The target was a metalloendopeptidase from Clupeocephala.

Target sequence: MESRASLSVLALLLGFSQALHLDQPQHVDITTQILTTNNGSSELLLEGDILLPRNRNALVCATKNCFWNKSSNGLVEVPFTLSRVFSSSDRTVIDNAMATFRSKTCISFVPRTNQTDYLSIESKDGCYSNLGRTGGAQVVSLKRLGCVYYGIVEHELNHALGFYHEHTRSDRDQYVTINWENINPEMQANFNLQKTNNLNTLYDYSSVMHYGKTAFSVNGQDTITPIPDPSVKIGQRDELSAIDILRINTLYKC

Starting minibinder sequence: EKWVTVELNEEVLGMSEEELREFLAEKFAEEGAELPDDIFELAYKIQEMMKKAGIKAQPIFIHVQ

A model of the two together, with the target as the first chain:
Amino acid sequence: MESRASLSVLALLLGFSQALHLDQPQHVDITTQILTTNNGSSELLLEGDILLPRNRNALVCATKNCFWNKSSNGLVEVPFTLSRVFSSSDRTVIDNAMATFRSKTCISFVPRTNQTDYLSIESKDGCYSNLGRTGGAQVVSLKRLGCVYYGIVEHELNHALGFYHEHTRSDRDQYVTINWENINPEMQANFNLQKTNNLNTLYDYSSVMHYGKTAFSVNGQDTITPIPDPSVKIGQRDELSAIDILRINTLYKC
Amino acid sequence: EKWVTVELNEEVLGMSEEELREFLAEKFAEEGAELPDDIFELAYKIQEMMKKAGIKAQPIFIHVQ
């Protein structure tokens, strides 16, 4: 009796949920999957995955160079530690993403020895990073279930180099429409313009830093629509684009 | 308002600097526009980055104005 009643209720809830899901065009893009993962975090996250310091030291960076410095060998060395919780396959993904920066830019992620400023790469409750060099240890979180993928790792490391998302570029309104009515009202600030140095580079819908079309949607409708062709693909997390690489090399004078 | 949409692909990566300029100038002419020098220089830099990075395609989108 109890087992049959429990199965009947569970089957009804599963069937009802599946019916509701099937009645919608349900294609959750990778950005939305990441943002859903990050919703479990207790951290204050700007634009969904940029970790803000609790004491507002980020404002100081607006008047100082918050970028990593070149060493005497001409490389921009970025020291890091890697949490022991990452498996060997996780480490291979992270190492491959880091190696791409060395092969295509002058950025060289190096194992930390005694450097004061470094990335602490950890598996916390989300995919997120501080923006630029903050001084001291700074977190790059790569939750083992959901974040340890080549393009996502590159995305978070790019935040650590000082890059916002593409849709918050100071010139973004020429390239996308923000559909404010479809955005969770509590999350609308994640679509505010940032004062960005666009490095004399073109807006890049294919950037690994670009949101997907339904990011923060309350109704499954598009929150970001490319101009003039709404079918242009946005939100990829496969790899750095050529323009992503150009921006790194321009900013760090590689 | 006019837009030039171009994909820098493997065929385009094989072009010389002069061939790339002519190719982009034709794309701009299709929209009734002249290719600005600064846009050409930026596209050429992107082509160079693609070759170094082994990237085989980069779409570029240019608002003509």

Structures and outcomes alike came from computer prediction, and none was measured in an assay.

## Trial 1: position 46

The swap p.Ile46Leu changed a residue on the binder's third helix that rested against target Ile243. In terms of predicted binding, it made the binder superior to the starting design, and the variant became the parent sequence. Leu46 kept Ile243 and also reached target Ala242 and Leu246, probably because branching farther from the backbone suited this nonpolar patch.

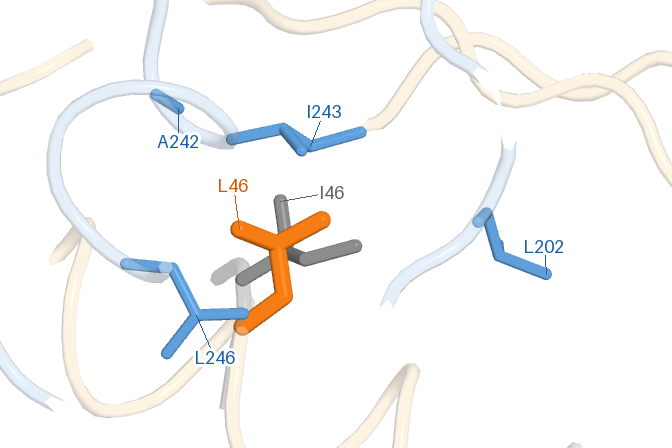
The p.Ile46Leu swap, with the old side chain gray, the new one orange, and target Leu202, Ala242, Ile243 and Leu246 blue. Only one of the repeated predictions is pictured each time, with dashes for its possible hydrogen bonds; the text counts only contacts that most of the models share.

## Trial 2: position 55

In a binder loop, p.Ile55Lys replaced an isoleucine that touched target Ala242. As far as modelled binding went, the swap was highly detrimental. No reliable pose emerged, but trading a nonpolar contact for a charge may have been the cause.

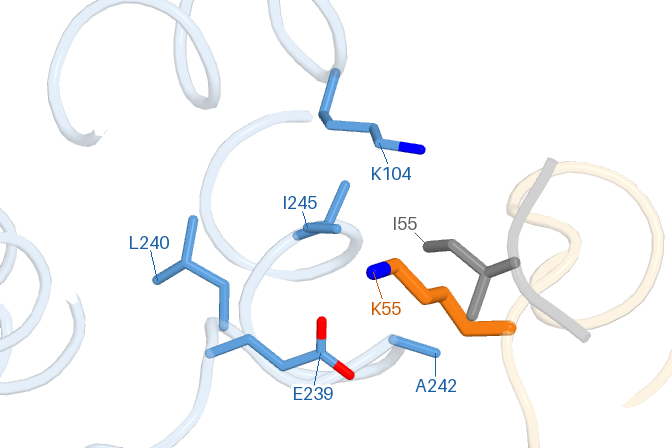
The p.Ile55Lys swap with target Lys104, Glu239, Leu240, Ala242 and Ile245.

## Trial 3: position 49

On the third helix, p.Met49Gln replaced a methionine lying against target Ala242, Ile245 and Leu246. Incorporating it left expected affinity about the same, and methionine stayed. Gln49 still touched Ile245 and Leu246 and formed hydrogen bonds to target Asn249 and the Ala242 backbone, which perhaps just repaid the cost of shielding an amide from water.

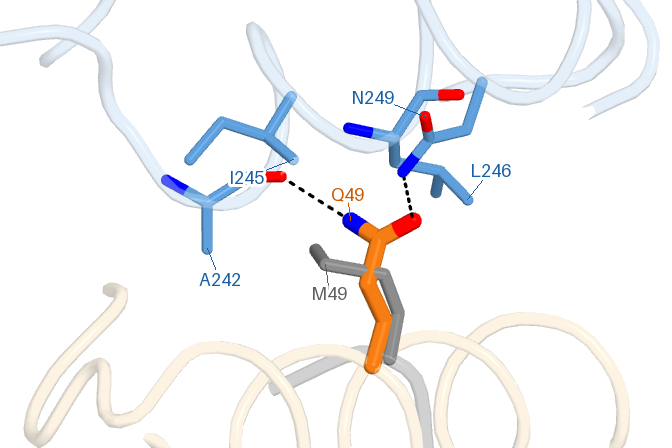
The p.Met49Gln swap with target Ala242, Ile245, Leu246 and Asn249.

## Trial 4: position 3

On the binder's first strand, p.Trp3Tyr replaced a tryptophan that met target Tyr175, Ile227 and Pro228. Predicted binding went up sharply, and the swap entered the parent sequence. Tyr3 retained Ile227 and Pro228 and hydrogen-bonded to the backbone of target Gln174. Binder His63 gained contact with Gln174 and a backbone hydrogen bond to Tyr175, while binder Leu42 touched target Thr201. The smaller ring and its hydroxyl probably let the binder's strands settle closer.

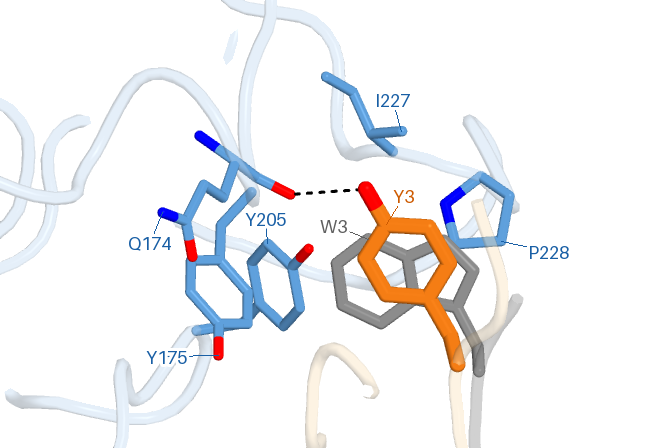
The p.Trp3Tyr swap with target Gln174, Tyr175, Tyr205, Ile227 and Pro228.

## Trial 5: position 56

The swap p.Lys56Gln removed the charge from a binder loop residue that had no consistent target contact. The computed binding verdict was much worse than for the parent sequence. The variant could not be placed on the target with confidence, and the contacts did not explain why.

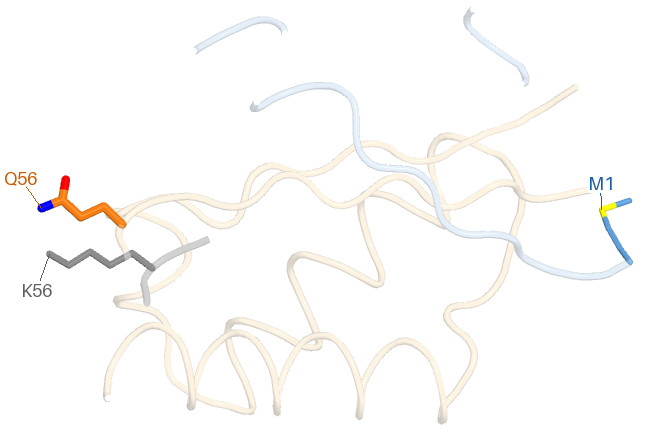
The p.Lys56Gln swap with target Met1.

## Trial 6: position 46

With p.Leu46Glu, an acidic side chain replaced the leucine covering target Ala242, Ile243 and Leu246. All told, the variant was predicted to bind far more weakly than the parent sequence. Its position on the target was uncertain, probably because this nonpolar patch offered nothing to compensate for burying a carboxylate.

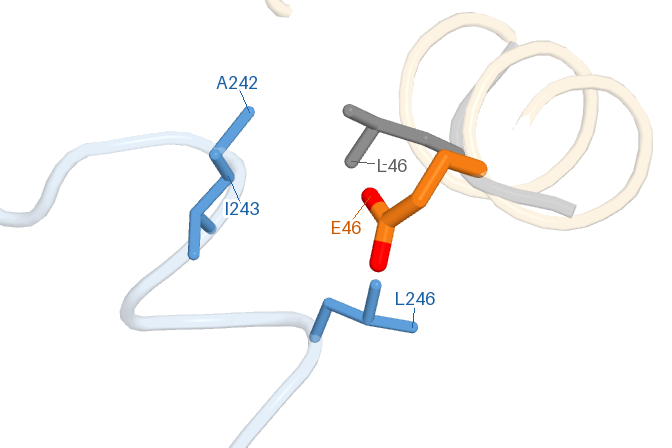
The p.Leu46Glu variant laid onto the parent sequence's pose, with target Ala242, Ile243 and Leu246.

## Trial 7: position 42

The swap p.Leu42Ala shortened a third-helix side chain that contacted target loop residues Asn200, Thr201 and Leu202. In terms of modelled binding, it made the binder superior to the parent sequence, and it was carried forward. Ala42 kept Asn200 and Leu202 but gave up Thr201. A small, helix-favoring residue may have fitted more easily against this loop.

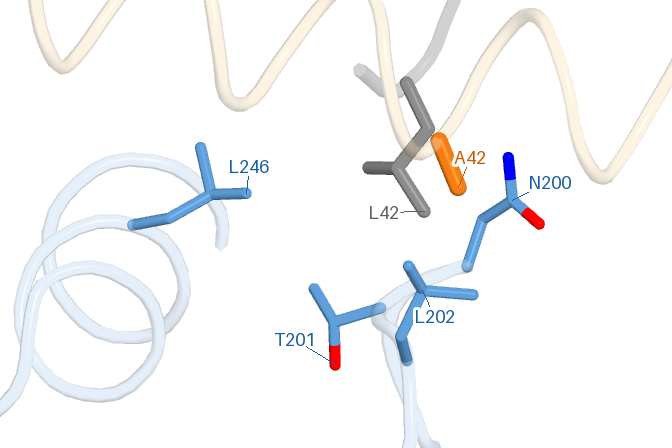
The p.Leu42Ala swap with target Asn200, Thr201, Leu202 and Leu246.

## Trial 8: position 45

On the same helix, p.Lys45Asn replaced a lysine that only grazed target Leu246. As far as predicted binding went, the swap was neutral, and it was not kept. Asn45 made equally little contact, suggesting that neither side chain contributed much to the interface.

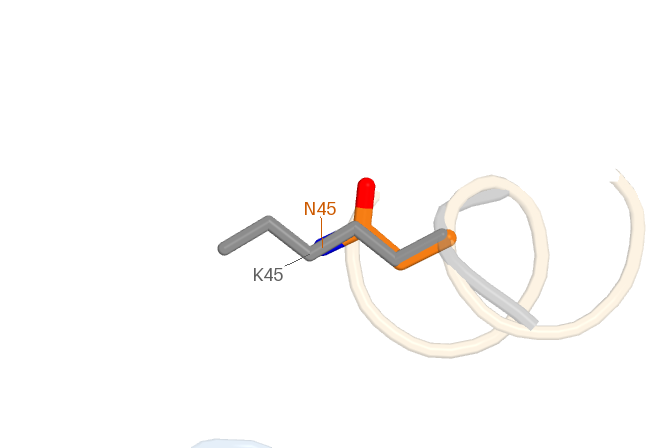
The p.Lys45Asn swap, with no target residue near enough to be drawn.

## Trial 9: position 61

On the binder's second strand, p.Phe61Tyr added a hydroxyl to a ring resting on target Tyr205 and Val232. Incorporating it did not appreciably alter computed affinity, so phenylalanine remained. Tyr61 met the same two residues, and the shared aromatic ring presumably did the work.

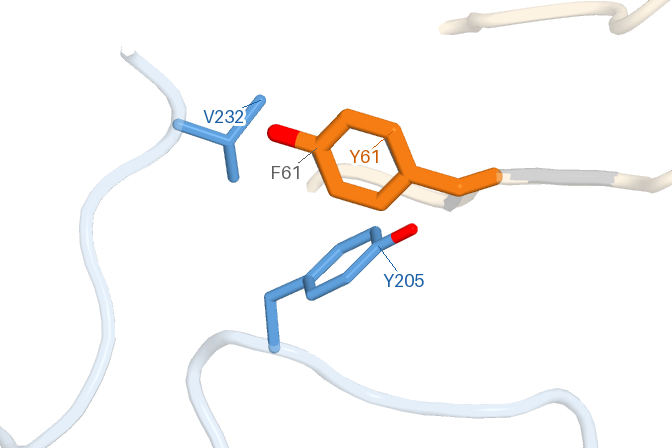
The p.Phe61Tyr swap with target Tyr205 and Val232.

## Trial 10: position 53

The swap p.Ala53Glu changed a third-helix residue that made a backbone hydrogen bond to target Lys104. Predicted binding stayed put, as did the parent sequence. Glu53 preserved that bond and leaned against Lys104, but no salt bridge appeared. An interaction through the backbone probably depended little on the side chain.

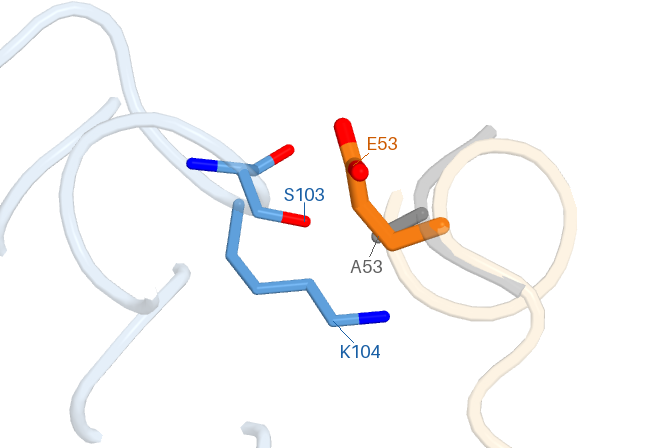
The p.Ala53Glu swap with target Ser103 and Lys104.

## Trial 11: position 3

With p.Tyr3Trp, tryptophan returned in place of the tyrosine that touched target Ile227 and Pro228 and bonded to the Gln174 backbone. The modelled binding verdict was much worse, and tyrosine was retained. Trp3 contacted target Gln174, Tyr175, Ile227 and Pro228, but the Gln174 hydrogen bond was gone, as was binder His63's backbone bond to Tyr175. Those bonds seemed to matter more than a larger ring.

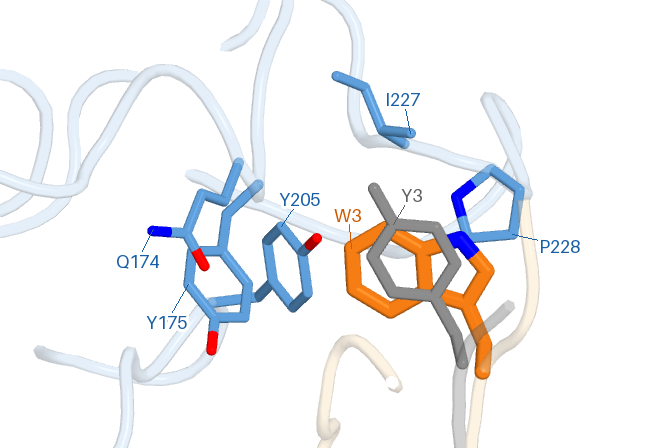
The p.Tyr3Trp swap with target Gln174, Tyr175, Tyr205, Ile227 and Pro228.

## Trial 12: position 42

The swap p.Ala42Arg put a long, charged side chain where alanine met target Asn200 and Leu202. All told, the variant was expected to bind far more weakly than the parent sequence. It yielded no dependable complex, though crowding against the target loop would fit alanine's advantage over both leucine and arginine.

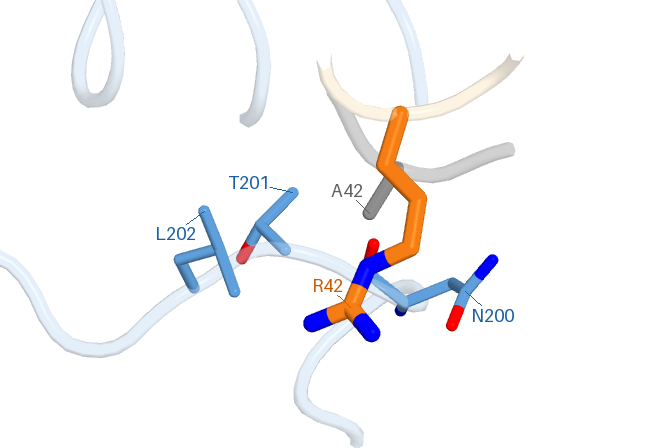
The p.Ala42Arg swap with target Asn200, Thr201 and Leu202.

## Trial 13: position 58

On the second strand, p.Gln58Leu replaced a glutamine that hydrogen-bonded to target Asp204 and Ser206, and both touched Ala242 and Ile243 and bonded to their backbone. For predicted binding, the variant was far inferior to the parent sequence. Leu58 kept only the contact with Ile243, and binder His63 lost its hydrogen bond to target Gln174. The likely cause was leucine's inability to replace the amide's bonds.

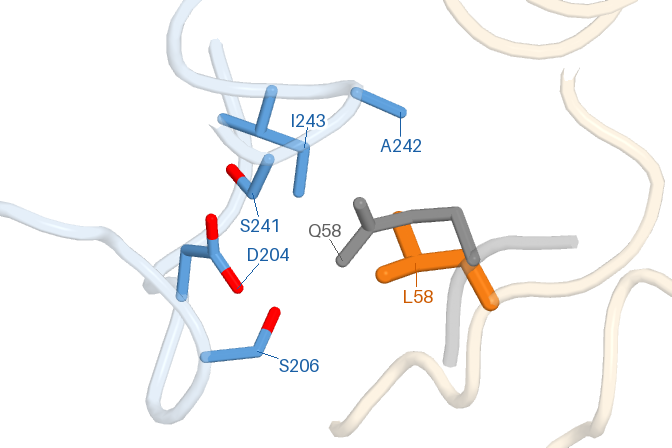
The p.Gln58Leu swap with target Asp204, Ser206, Ser241, Ala242 and Ile243.

## Trial 14: position 58

With p.Gln58Val, a short, branched residue replaced the same glutamine bridging target Asp204, Ser206, Ala242 and Ile243. As far as computed binding went, this was strongly detrimental, and glutamine stayed. No trustworthy pose was found. Like leucine, valine presumably left the target's polar groups without a partner.

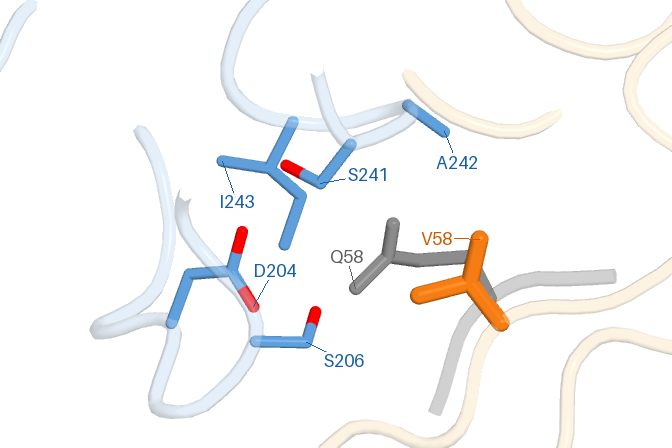
The p.Gln58Val variant laid onto the parent sequence's pose, with target Asp204, Ser206, Ser241, Ala242 and Ile243.

## Trial 15: position 59

The swap p.Pro59Gln replaced a second-strand proline that lightly brushed target Ser206 and Ile243. Incorporating it reduced predicted affinity relative to the parent sequence. Gln59 made no lasting target contact. So little contact was lost that proline's value may have lain in stiffening the backbone beside binder Gln58.

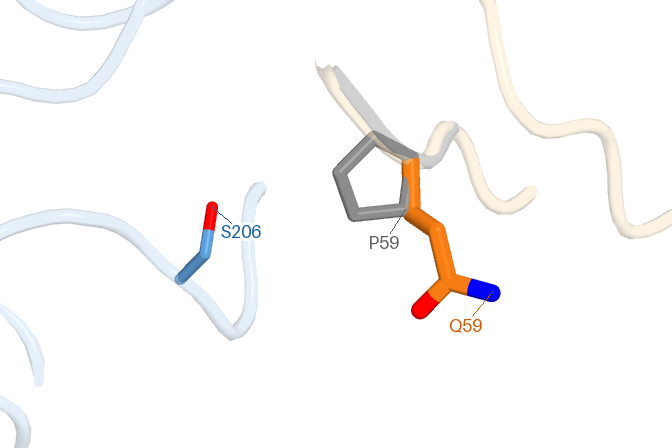
The p.Pro59Gln swap with target Ser206.

## The best design and the target's preferences

The best design carried p.Trp3Tyr + p.Leu42Ala + p.Ile46Leu. Its interface was modelled with confidence, and its predicted binding was far better than that of the starting design.

Final sequence: EKYVTVELNEEVLGMSEEELREFLAEKFAEEGAELPDDIFEAAYKLQEMMKKAGIKAQPIFIHVQ

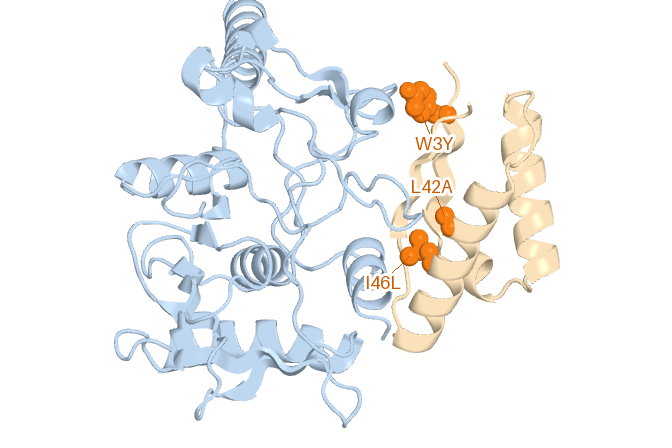
The whole final complex, with the target pale blue, the binder pale orange and the side chains that differ from the start as orange spheres.

The predictions favored two hydrogen-bonding anchors on the binder. Gln58 linked target Asp204 and Ser206 to the Ala242 and Ile243 backbone, and Tyr3 bonded to the target's Gln174 backbone, supported by binder His63. They also favored leucine at binder position 46 and isoleucine at 55 against the nonpolar surface around target Ala242, and a small alanine at 42 beside target Asn200 and Leu202. Binder Met50, Ile60 and Ile62 added nonpolar contacts but, like His63, were never varied.

The binder tolerated asparagine at 45, glutamine at 49, glutamate at 53 and tyrosine at 61, each without predicted gain. The predictions argued against arginine at 42, glutamate at 46, lysine at 55, tryptophan at 3 and nonpolar replacements at 58. They also favored keeping binder Lys56 and Pro59, despite how little either touched the target.